# Questions and Answers on a Nanobody Against a MobA-like NTP Transferase Domain

What stands out on this target's surface? An arginine on a helix, positively charged and within reach of the binder's longest loop. Around it lie two neighbouring glutamates, a small glycine and serine stretch, and a few greasy side chains. The target is a bacterial MobA-like NTP transferase domain-containing protein, and the binder is a nanobody, a single antibody domain that makes most of its contacts through three loops, CDR1, CDR2 and CDR3.

No laboratory binding measurements support the outcomes below; they and the structures alike are computed.

Target sequence: MQRITGILLAAGSGTRFGGNKLLASLDNGVAVGVKSVRQLRSVLEEVVVVIRPADADLQRLLAGESVILVPCPRAHEGMGASLACGIAAAHAADAWLIALADMPYISTPTLQQLAGALQAGRELVAPVYSGQRGHPVGFSSDYRTELLALPKTGGARSVLTRYENRITLVATNDPGILHDIDEQSDLPSPATS

Starting nanobody: QVQLAESGGGLVQAGGSLRLSCAASGRGVSPNWMGWFRQAPGKERDFVAGIHVRYGITYYADSVKGRFTITRDNYKNTLYLQMDSLKPEDTAVYYCKGRFFIPEEGIGSDVWGQGTLVTVSS

Modelled complex:
Amino acid sequence: MQRITGILLAAGSGTRFGGNKLLASLDNGVAVGVKSVRQLRSVLEEVVVVIRPADADLQRLLAGESVILVPCPRAHEGMGASLACGIAAAHAADAWLIALADMPYISTPTLQQLAGALQAGRELVAPVYSGQRGHPVGFSSDYRTELLALPKTGGARSVLTRYENRITLVATNDPGILHDIDEQSDLPSPATS
Amino acid sequence: QVQLAESGGGLVQAGGSLRLSCAASGRGVSPNWMGWFRQAPGKERDFVAGIHVRYGITYYADSVKGRFTITRDNYKNTLYLQMDSLKPEDTAVYYCKGRFFIPEEGIGSDVWGQGTLVTVSS
Repeated sequence: MQRITGILLAAGSGTRFGGNKLLASLDNGVAVGVKSVRQLRSVLEEVVVVIRPADADLQRLLAGESVILVPCPRAHEGMGASLACGIAAAHAADAWLIALADMPYISTPTLQQLAGALQAGRELVAPVYSGQRGHPVGFSSDYRTELLALPKTGGARSVLTRYENRITLVATNDPGILHDIDEQSDLPSPATS
Repeated sequence: QVQLAESGGGLVQAGGSLRLSCAASGRGVSPNWMGWFRQAPGKERDFVAGIHVRYGITYYADSVKGRFTITRDNYKNTLYLQMDSLKPEDTAVYYCKGRFFIPEEGIGSDVWGQGTLVTVSS
């Protein structure tokens, strides 16, 4: 049985949003960051959440969500640094499923398929919707050294590009793999009906 | 299948201490996260303290930090909450929560205890 750890990247600034978008409520009253945590937690044994150092609001929001909070001192350097923090904290894992905290609309069946592919021993896993590759993305621990050494502003994308022919693509009908929250207008409109 | 049982609640004067226990029982599955929540009359259930079982990392609500200590016995599958310097505001029903993952199903689930009442008199 492969030990698969979710790495949720939550150290972004959210500048277009006009505040911390992970604290904003979705139309059911649940915060974006909480939704993103719970969707991973539903299918993965362990979830590591990478946060900015001293992010008191996010720490309070997520403290009871049964996750490991990892303050990343280098988070200001970029997504590659945040990912390296998460990989280092999840060093004992056999594989990682790497997700973005501002993408709260990924379906449980999608996550189960991705985790299942990693469980079956696939080295690199990514979902596809309508010909577009999305998130989250999975890596076996064979890529540990490369993920720990990512350039400050780079991310998992550079590793995916380098090993494109090794990626197991998981076809899905889930547009949530492409849907992030970046500004207030990205939140669902209140239901009028 | 898995059950959590709290004990150690009661009546205590402000400034006093109590130690809560939460014992896990049932078939052979250990939690990977355990924690304490509390619910005061008319309020929602609030997080108090949590511990990640494998790594021993602890988390506390701001309102109890420095006064409460969460620990777990490595051998007994028992969670503790040492509550010192108790205030009337700590009066609540305290609930134990454990997170379990069922590998055969690939599904995580939360289990809650029945609750134990803590009353802090002024």

Residue numbers simply count along each chain as shown, not by an antibody numbering scheme.

The arginine is R41 of the target. In the starting model, the binder's D110 forms a salt bridge with it, while the binder's R99 and K97 bring like charge close to it. The binder's R54 pairs with the target's E46, its W33 lies over G64 and S66, and its H52 and Y55 cover I68.

Each mutant is built on the parent sequence, meaning the best design so far. A mutant predicted to bind better becomes the new parent; otherwise the parent stays.

## 1. W33Y + R99K

How would you describe the impact of W33Y + R99K, one mutation in CDR1 and one in CDR3, on binding?

Result: Strongly negative, most likely, and the parent sequence stays. In the parent, W33 rests on the target's G64 and S66, while R99 hydrogen-bonds to the backbone of R41 and L44 and lies against R41 and S66. The mutant has no reliably placed interface, so its new contacts cannot be read. Because the two mutations come together, neither can be blamed alone.

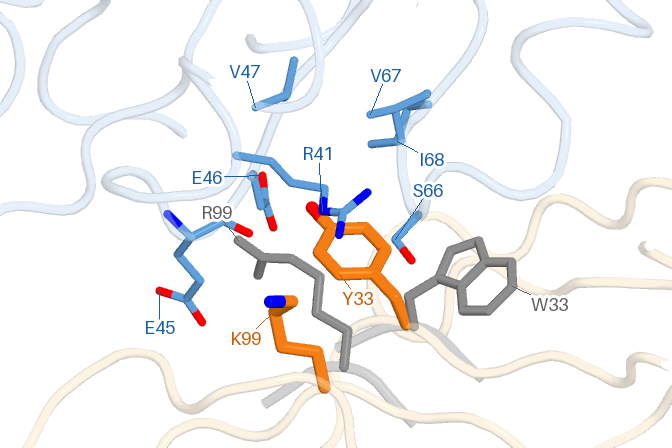
W33Y and R99K laid onto the earlier design's pose, with the old side chains gray, the new ones orange and target residues R41, E45, E46, V47, S66, V67 and I68 blue. Only one of the repeated predictions is pictured each time, with dashes for its possible hydrogen bonds; a bond that most other predictions lack is treated as absent in the text.

## 2. H52N

If the binder carried H52N, in CDR2, would its binding to the target get stronger?

Result: No, it would be expected to weaken greatly instead, so the parent is unchanged. H52 sits against the target's I68, and the mutant gives no dependable binding pose. A likely reason is that asparagine, smaller and lacking a ring, covers a greasy isoleucine less well.

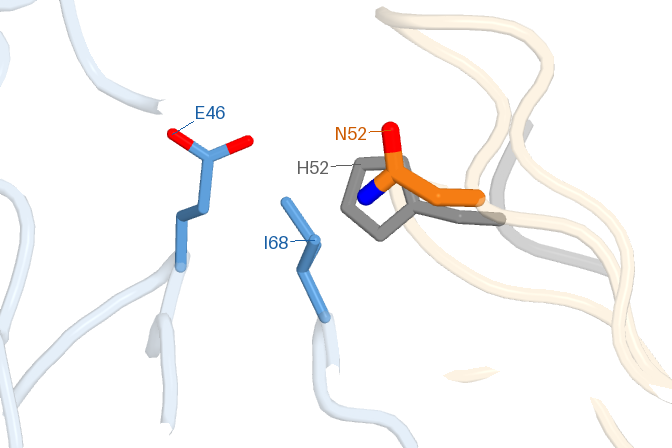
H52N, shown with target residues E46 and I68.

## 3. G28T + V53I

Does G28T + V53I, pairing a CDR1 mutation with a CDR2 mutation, strengthen the binding of the binder to the target?

Result: Yes, it is predicted to strengthen binding, and both mutations are carried forward. Neither position has a steady contact with the target before or after the change. The contacts therefore do not explain the gain, and nothing separates the share of one mutation from that of the other.

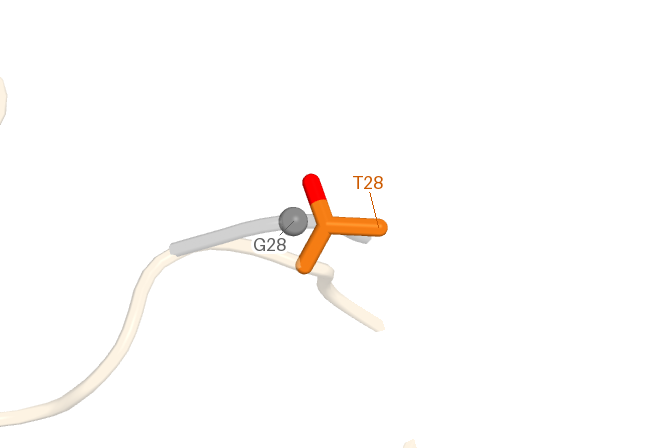
G28T, with no target residue close enough to be drawn.

## 4. R54Y

What does R54Y, in CDR2, do to binding?

Result: It is predicted to weaken binding severely, and the parent sequence stays. In the current parent, R54 makes salt bridges with both E45 and E46 of the target, although the target's R3 is also near and carries the same charge. The mutant cannot be placed with confidence. Tyrosine has no positive charge to offer the two glutamates, which probably accounts for much of the loss.

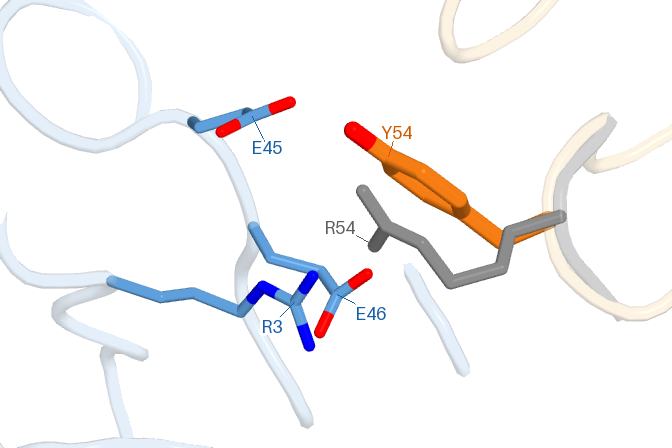
R54Y laid onto the earlier design's pose, with target residues R3, E45 and E46.

## 5. P31F

Does P31F, in CDR1, weaken or strengthen binding to the target?

Result: Strengthens, by prediction, and F31 joins the parent sequence. Neither the proline nor the phenylalanine steadily touches the target. Elsewhere, the binder's Y55 even loses its hydrogen bond to the target's E46. The visible contacts leave this improvement unexplained.

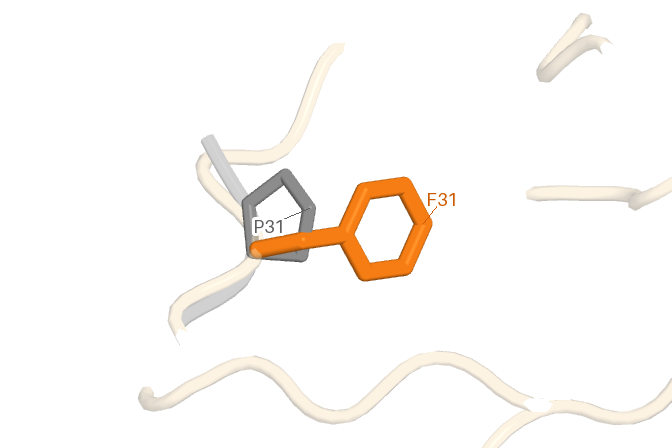
P31F, with no target residue close enough to be drawn.

## 6. W33S + P103M

How does W33S + P103M, one mutation in CDR1 and one in CDR3, change affinity for the target?

Result: Probably lowers it by a wide margin, so the parent remains. W33 covers the target's G64 and S66, and P103 rests against M1 at the start of the target chain. The mutant loses any trustworthy pose. Serine is far smaller than tryptophan and may leave a gap, but P103M changes too, so the blame cannot be assigned.

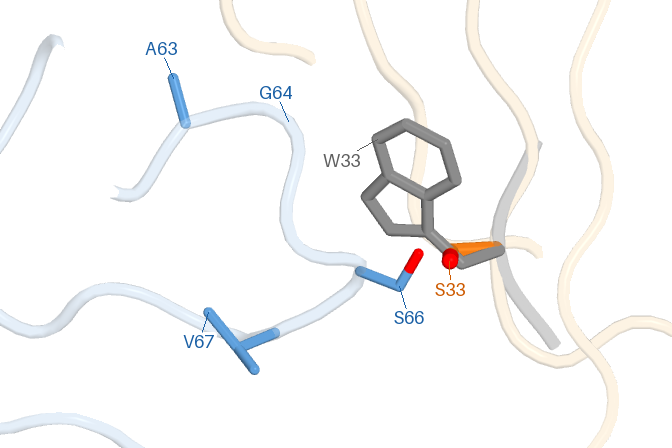
W33S laid onto the earlier design's pose, with target residues A63, G64, S66 and V67.

## 7. N32D + Y59H

How would you describe the impact of N32D + Y59H, in CDR1 and CDR2, on binding?

Result: Negative, most likely, and the parent sequence is kept. N32 hydrogen-bonds to the backbone of the target's E45; D32 instead places a negative charge near that negative residue. Y59 trades its contact and backbone hydrogen bond at L69 for similar ones at A63. H52 gains contacts with V67, and Y55 regains a hydrogen bond to E46, yet the prediction still falls. Repulsion between D32 and E45 may contribute, though Y59H could matter as well.

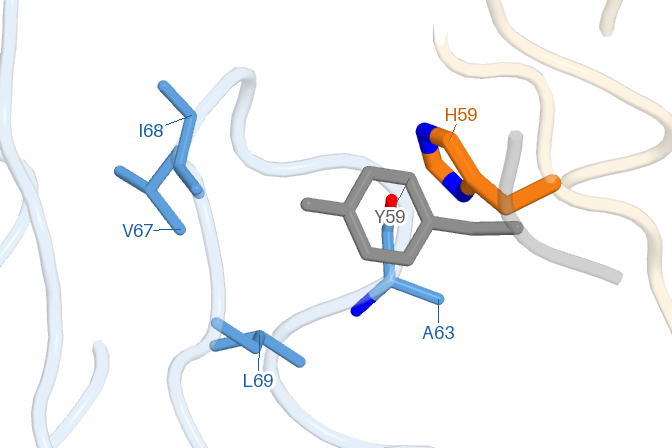
Y59H, shown with target residues A63, V67, I68 and L69.

## 8. D110Q

If the binder carried D110Q, in CDR3, would its binding to the target get stronger?

Result: No, the model expects it to weaken dramatically instead, and the parent stays. D110 forms a salt bridge with the target's R41, whereas Q110 only grazes that residue. The binder's R99 also loses hydrogen bonds to the backbone of L44 and E45, and F37 moves off G64. Y55 gains contact with E46. The likeliest reason is charge: glutamine is polar but neutral, so it cannot replace the salt bridge.

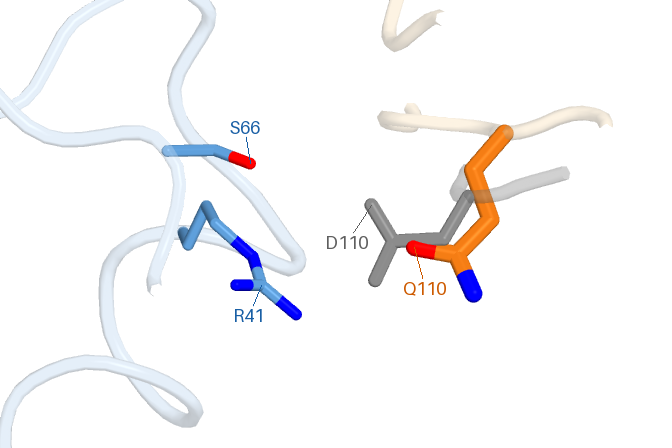
D110Q, shown with target residues R41 and S66.

## 9. R99F

Does R99F, in CDR3, strengthen the binding of the binder to the target?

Result: Yes, it is predicted to strengthen binding, and F99 enters the parent sequence. R99 hydrogen-bonds to the backbone of the target's R41, L44 and E45, but its positive charge lies close to that of R41. F99 gives up those hydrogen bonds and still lies against R41 and S66. Nearby, N32 now hydrogen-bonds to the side chain of E45 rather than its backbone. Relief from like charge beside R41 plausibly outweighs the lost bonds.

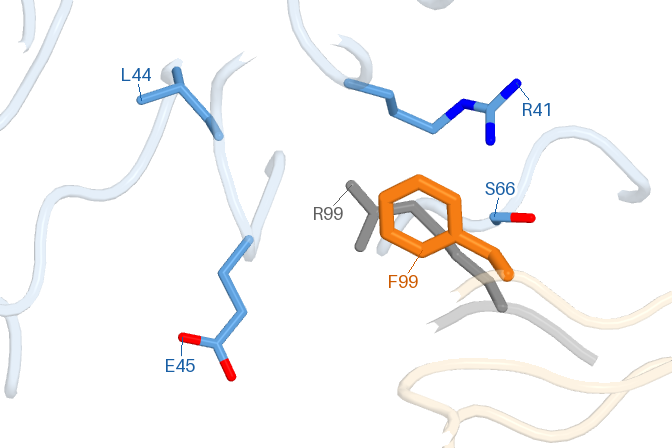
R99F, shown with target residues R41, L44, E45 and S66.

## 10. Y55N + K97Q

What does Y55N + K97Q, in CDR2 and CDR3, do to binding?

Result: It is predicted to weaken binding profoundly, so the parent is retained. Y55 covers the target's E46 and I68 and hydrogen-bonds to E46. K97 hydrogen-bonds to the backbone of G64, though it also sits near the like-charged R41. The mutant has no dependable pose. Losing the tyrosine ring over I68 may hurt, but the pairing leaves each mutation's share unknown.

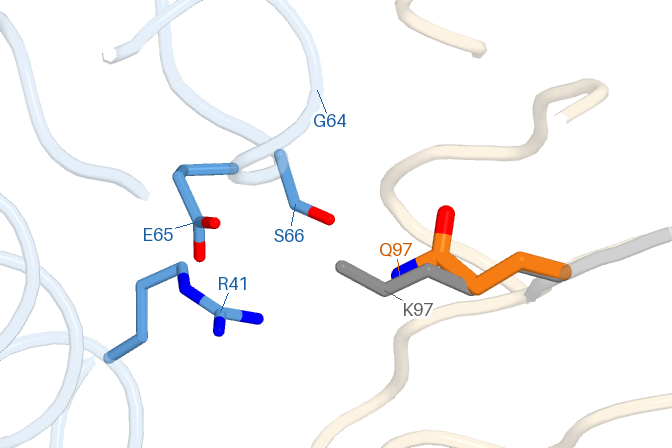
K97Q laid onto the earlier design's pose, with target residues R41, G64, E65 and S66.

## 11. W33H + F100Y

Does W33H + F100Y, in CDR1 and CDR3, weaken or strengthen binding to the target?

Result: Strengthens, by prediction, and both mutations are carried forward. W33 lies on the target's G64 and S66. H33 instead touches S66 and V67, hydrogen-bonds to the backbone of S66 and adds a hydrogen bond to the side chain of E46. H52 gains a hydrogen bond to E46 too, while N32 loses its bond to E45. Position 100 has no steady target contact before or after. Histidine can carry some positive charge, which may suit E46, but F100Y is not tested separately.

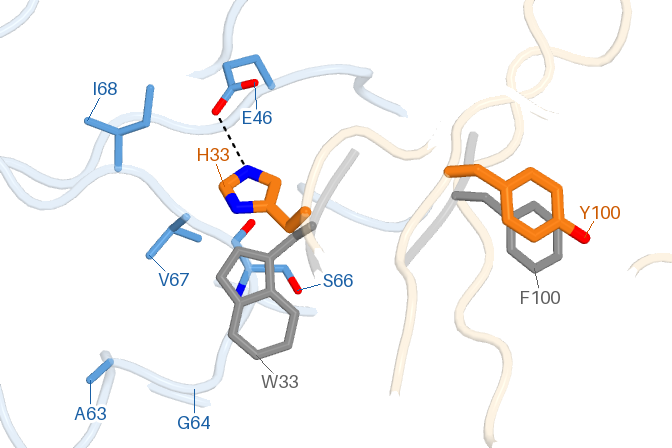
W33H and F100Y, shown with target residues E46, A63, G64, S66, V67 and I68.

## 12. N32K

How does N32K, in CDR1, change affinity for the target?

Result: Probably leaves it about unchanged, so the parent stays. In this parent, N32 makes only slight contact with the target's E45, while K32 reaches it and forms a salt bridge. The opposite charges match, yet no gain is predicted. One possible reason is that an exposed salt bridge must repay the cost of pulling both charges away from water.

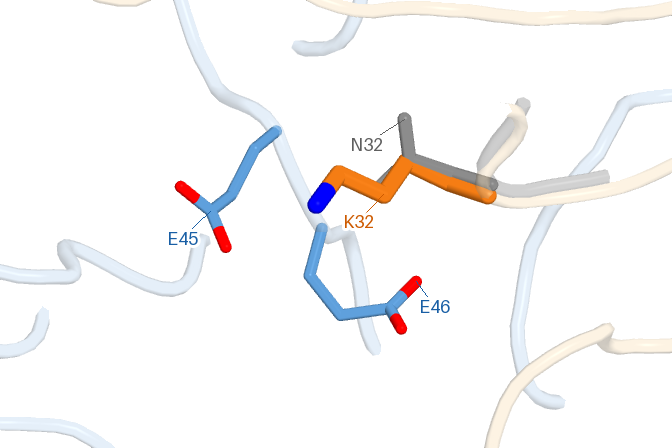
N32K, shown with target residues E45 and E46.

## 13. I57F + F99Y

How would you describe the impact of I57F + F99Y, in CDR2 and CDR3, on binding?

Result: Negative, most likely, and the parent is kept. I57 makes only marginal contact with the target's I68, and F57 covers it more fully. Y99 keeps F99's contacts with R41 and S66 and adds hydrogen bonds to the backbone of R41 and L44. N32 also gains a hydrogen bond to E45. These apparent gains do not explain the predicted loss, and the two mutations cannot be separated.

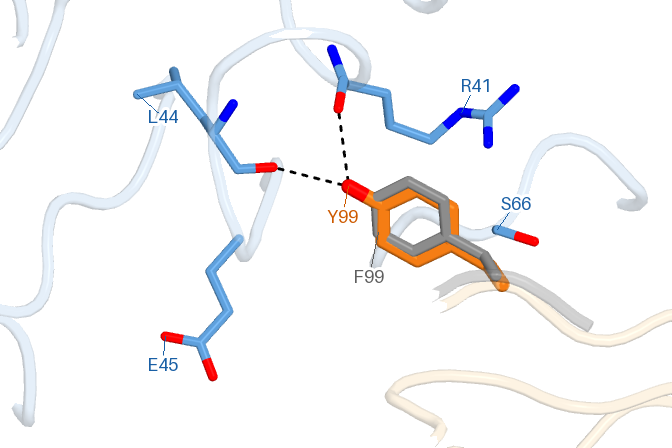
F99Y, shown with target residues R41, L44, E45 and S66.

## 14. N32L + I57L

If the binder carried N32L + I57L, in CDR1 and CDR2, would its binding to the target get stronger?

Result: No, it would be expected to weaken heavily instead, and the parent stays. L32 presses against the target's E45, and L57 loses the slight touch I57 has on I68. H33 and H52 both lose hydrogen bonds to E46, and Y59 loses its bond to the backbone of L69. R54 and Y55 gain contacts with E46, but not enough to rescue the prediction. Greasy leucine is a poor match for charged E45, though I57L may share the blame.

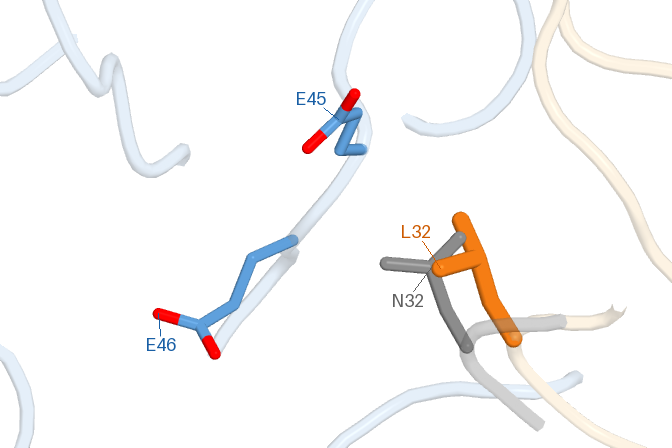
N32L, shown with target residues E45 and E46.

## 15. G108Y

Does G108Y, in CDR3, strengthen the binding of the binder to the target?

Result: No, binding is predicted to get much weaker, so the parent remains. The backbone of G108 hydrogen-bonds to the backbone of the target's S42, and this bond survives. Y108 adds contacts with S42, V43, L44 and E45, but F101 loses its hold on V43 and L44, and H33 loses its hydrogen bond to E46. R54 gains a salt bridge with E45. The bulky side chain probably crowds out F101.

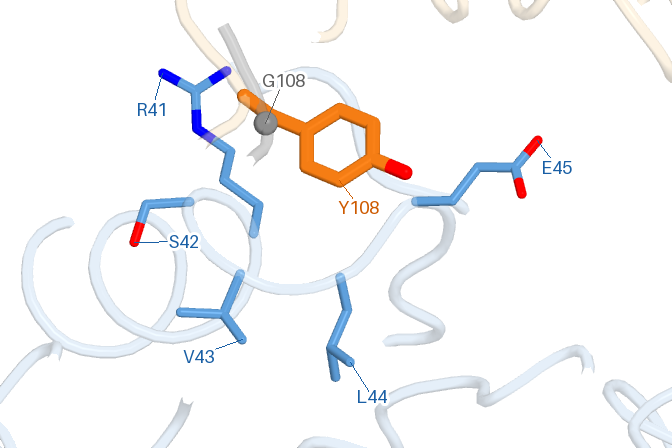
G108Y, shown with target residues R41, S42, V43, L44 and E45.

## 16. D110N

What does D110N, in CDR3, do to binding?

Result: It is predicted to weaken binding drastically, and the parent sequence stands. The salt bridge from D110 to the target's R41 disappears, leaving N110 with only a faint contact. H33 also loses its hydrogen bond to E46. Asparagine is close to aspartate in size but neutral, which points to the negative charge as the important feature.

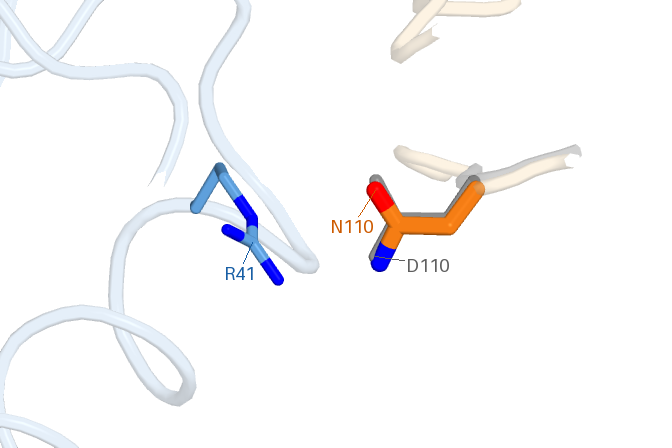
D110N, shown with target residue R41.

## Which design comes out on top?

The best design is the parent formed at W33H + F100Y. It carries G28T, P31F, W33H, V53I, R99F and F100Y, and is predicted to bind far better than the starting nanobody.

Final nanobody: QVQLAESGGGLVQAGGSLRLSCAASGRTVSFNHMGWFRQAPGKERDFVAGIHIRYGITYYADSVKGRFTITRDNYKNTLYLQMDSLKPEDTAVYYCKGFYFIPEEGIGSDVWGQGTLVTVSS

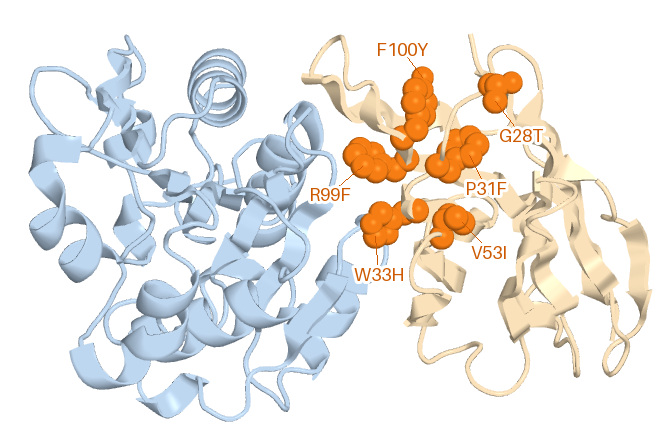
The whole final complex, with the target pale blue, the binder pale orange and the side chains that differ from the start shown as orange spheres.

## What does this target want from a binder?

Above all, the predictions favor a negative charge facing the target's R41. D110 supplies it, and both neutral replacements fare far worse. Beside it, position 99 favors phenylalanine over the original arginine. Lysine and tyrosine appear there only in losing pairs, so their own effects remain uncertain.

The target's E45 and E46 favor positive or hydrogen-bonding partners. R54 is best kept, since tyrosine there is predicted to be very costly. At position 33, histidine looks promising beside E46 and S66, although it is tested only with F100Y. At position 32, lysine brings no predicted gain, while aspartate and leucine both occur in weaker pairs.

The greasy I68 favors the rings of H52 and Y55. Asparagine at 52 is predicted to be very damaging; at 55 it is tested only alongside K97Q. Near S42, the predictions favor keeping G108 small, leaving room for F101 against V43 and L44.

Finally, G28T + V53I and P31F are predicted to help without steadily touching the target. Positions beyond the direct interface deserve testing too, even when the contacts cannot say why they matter.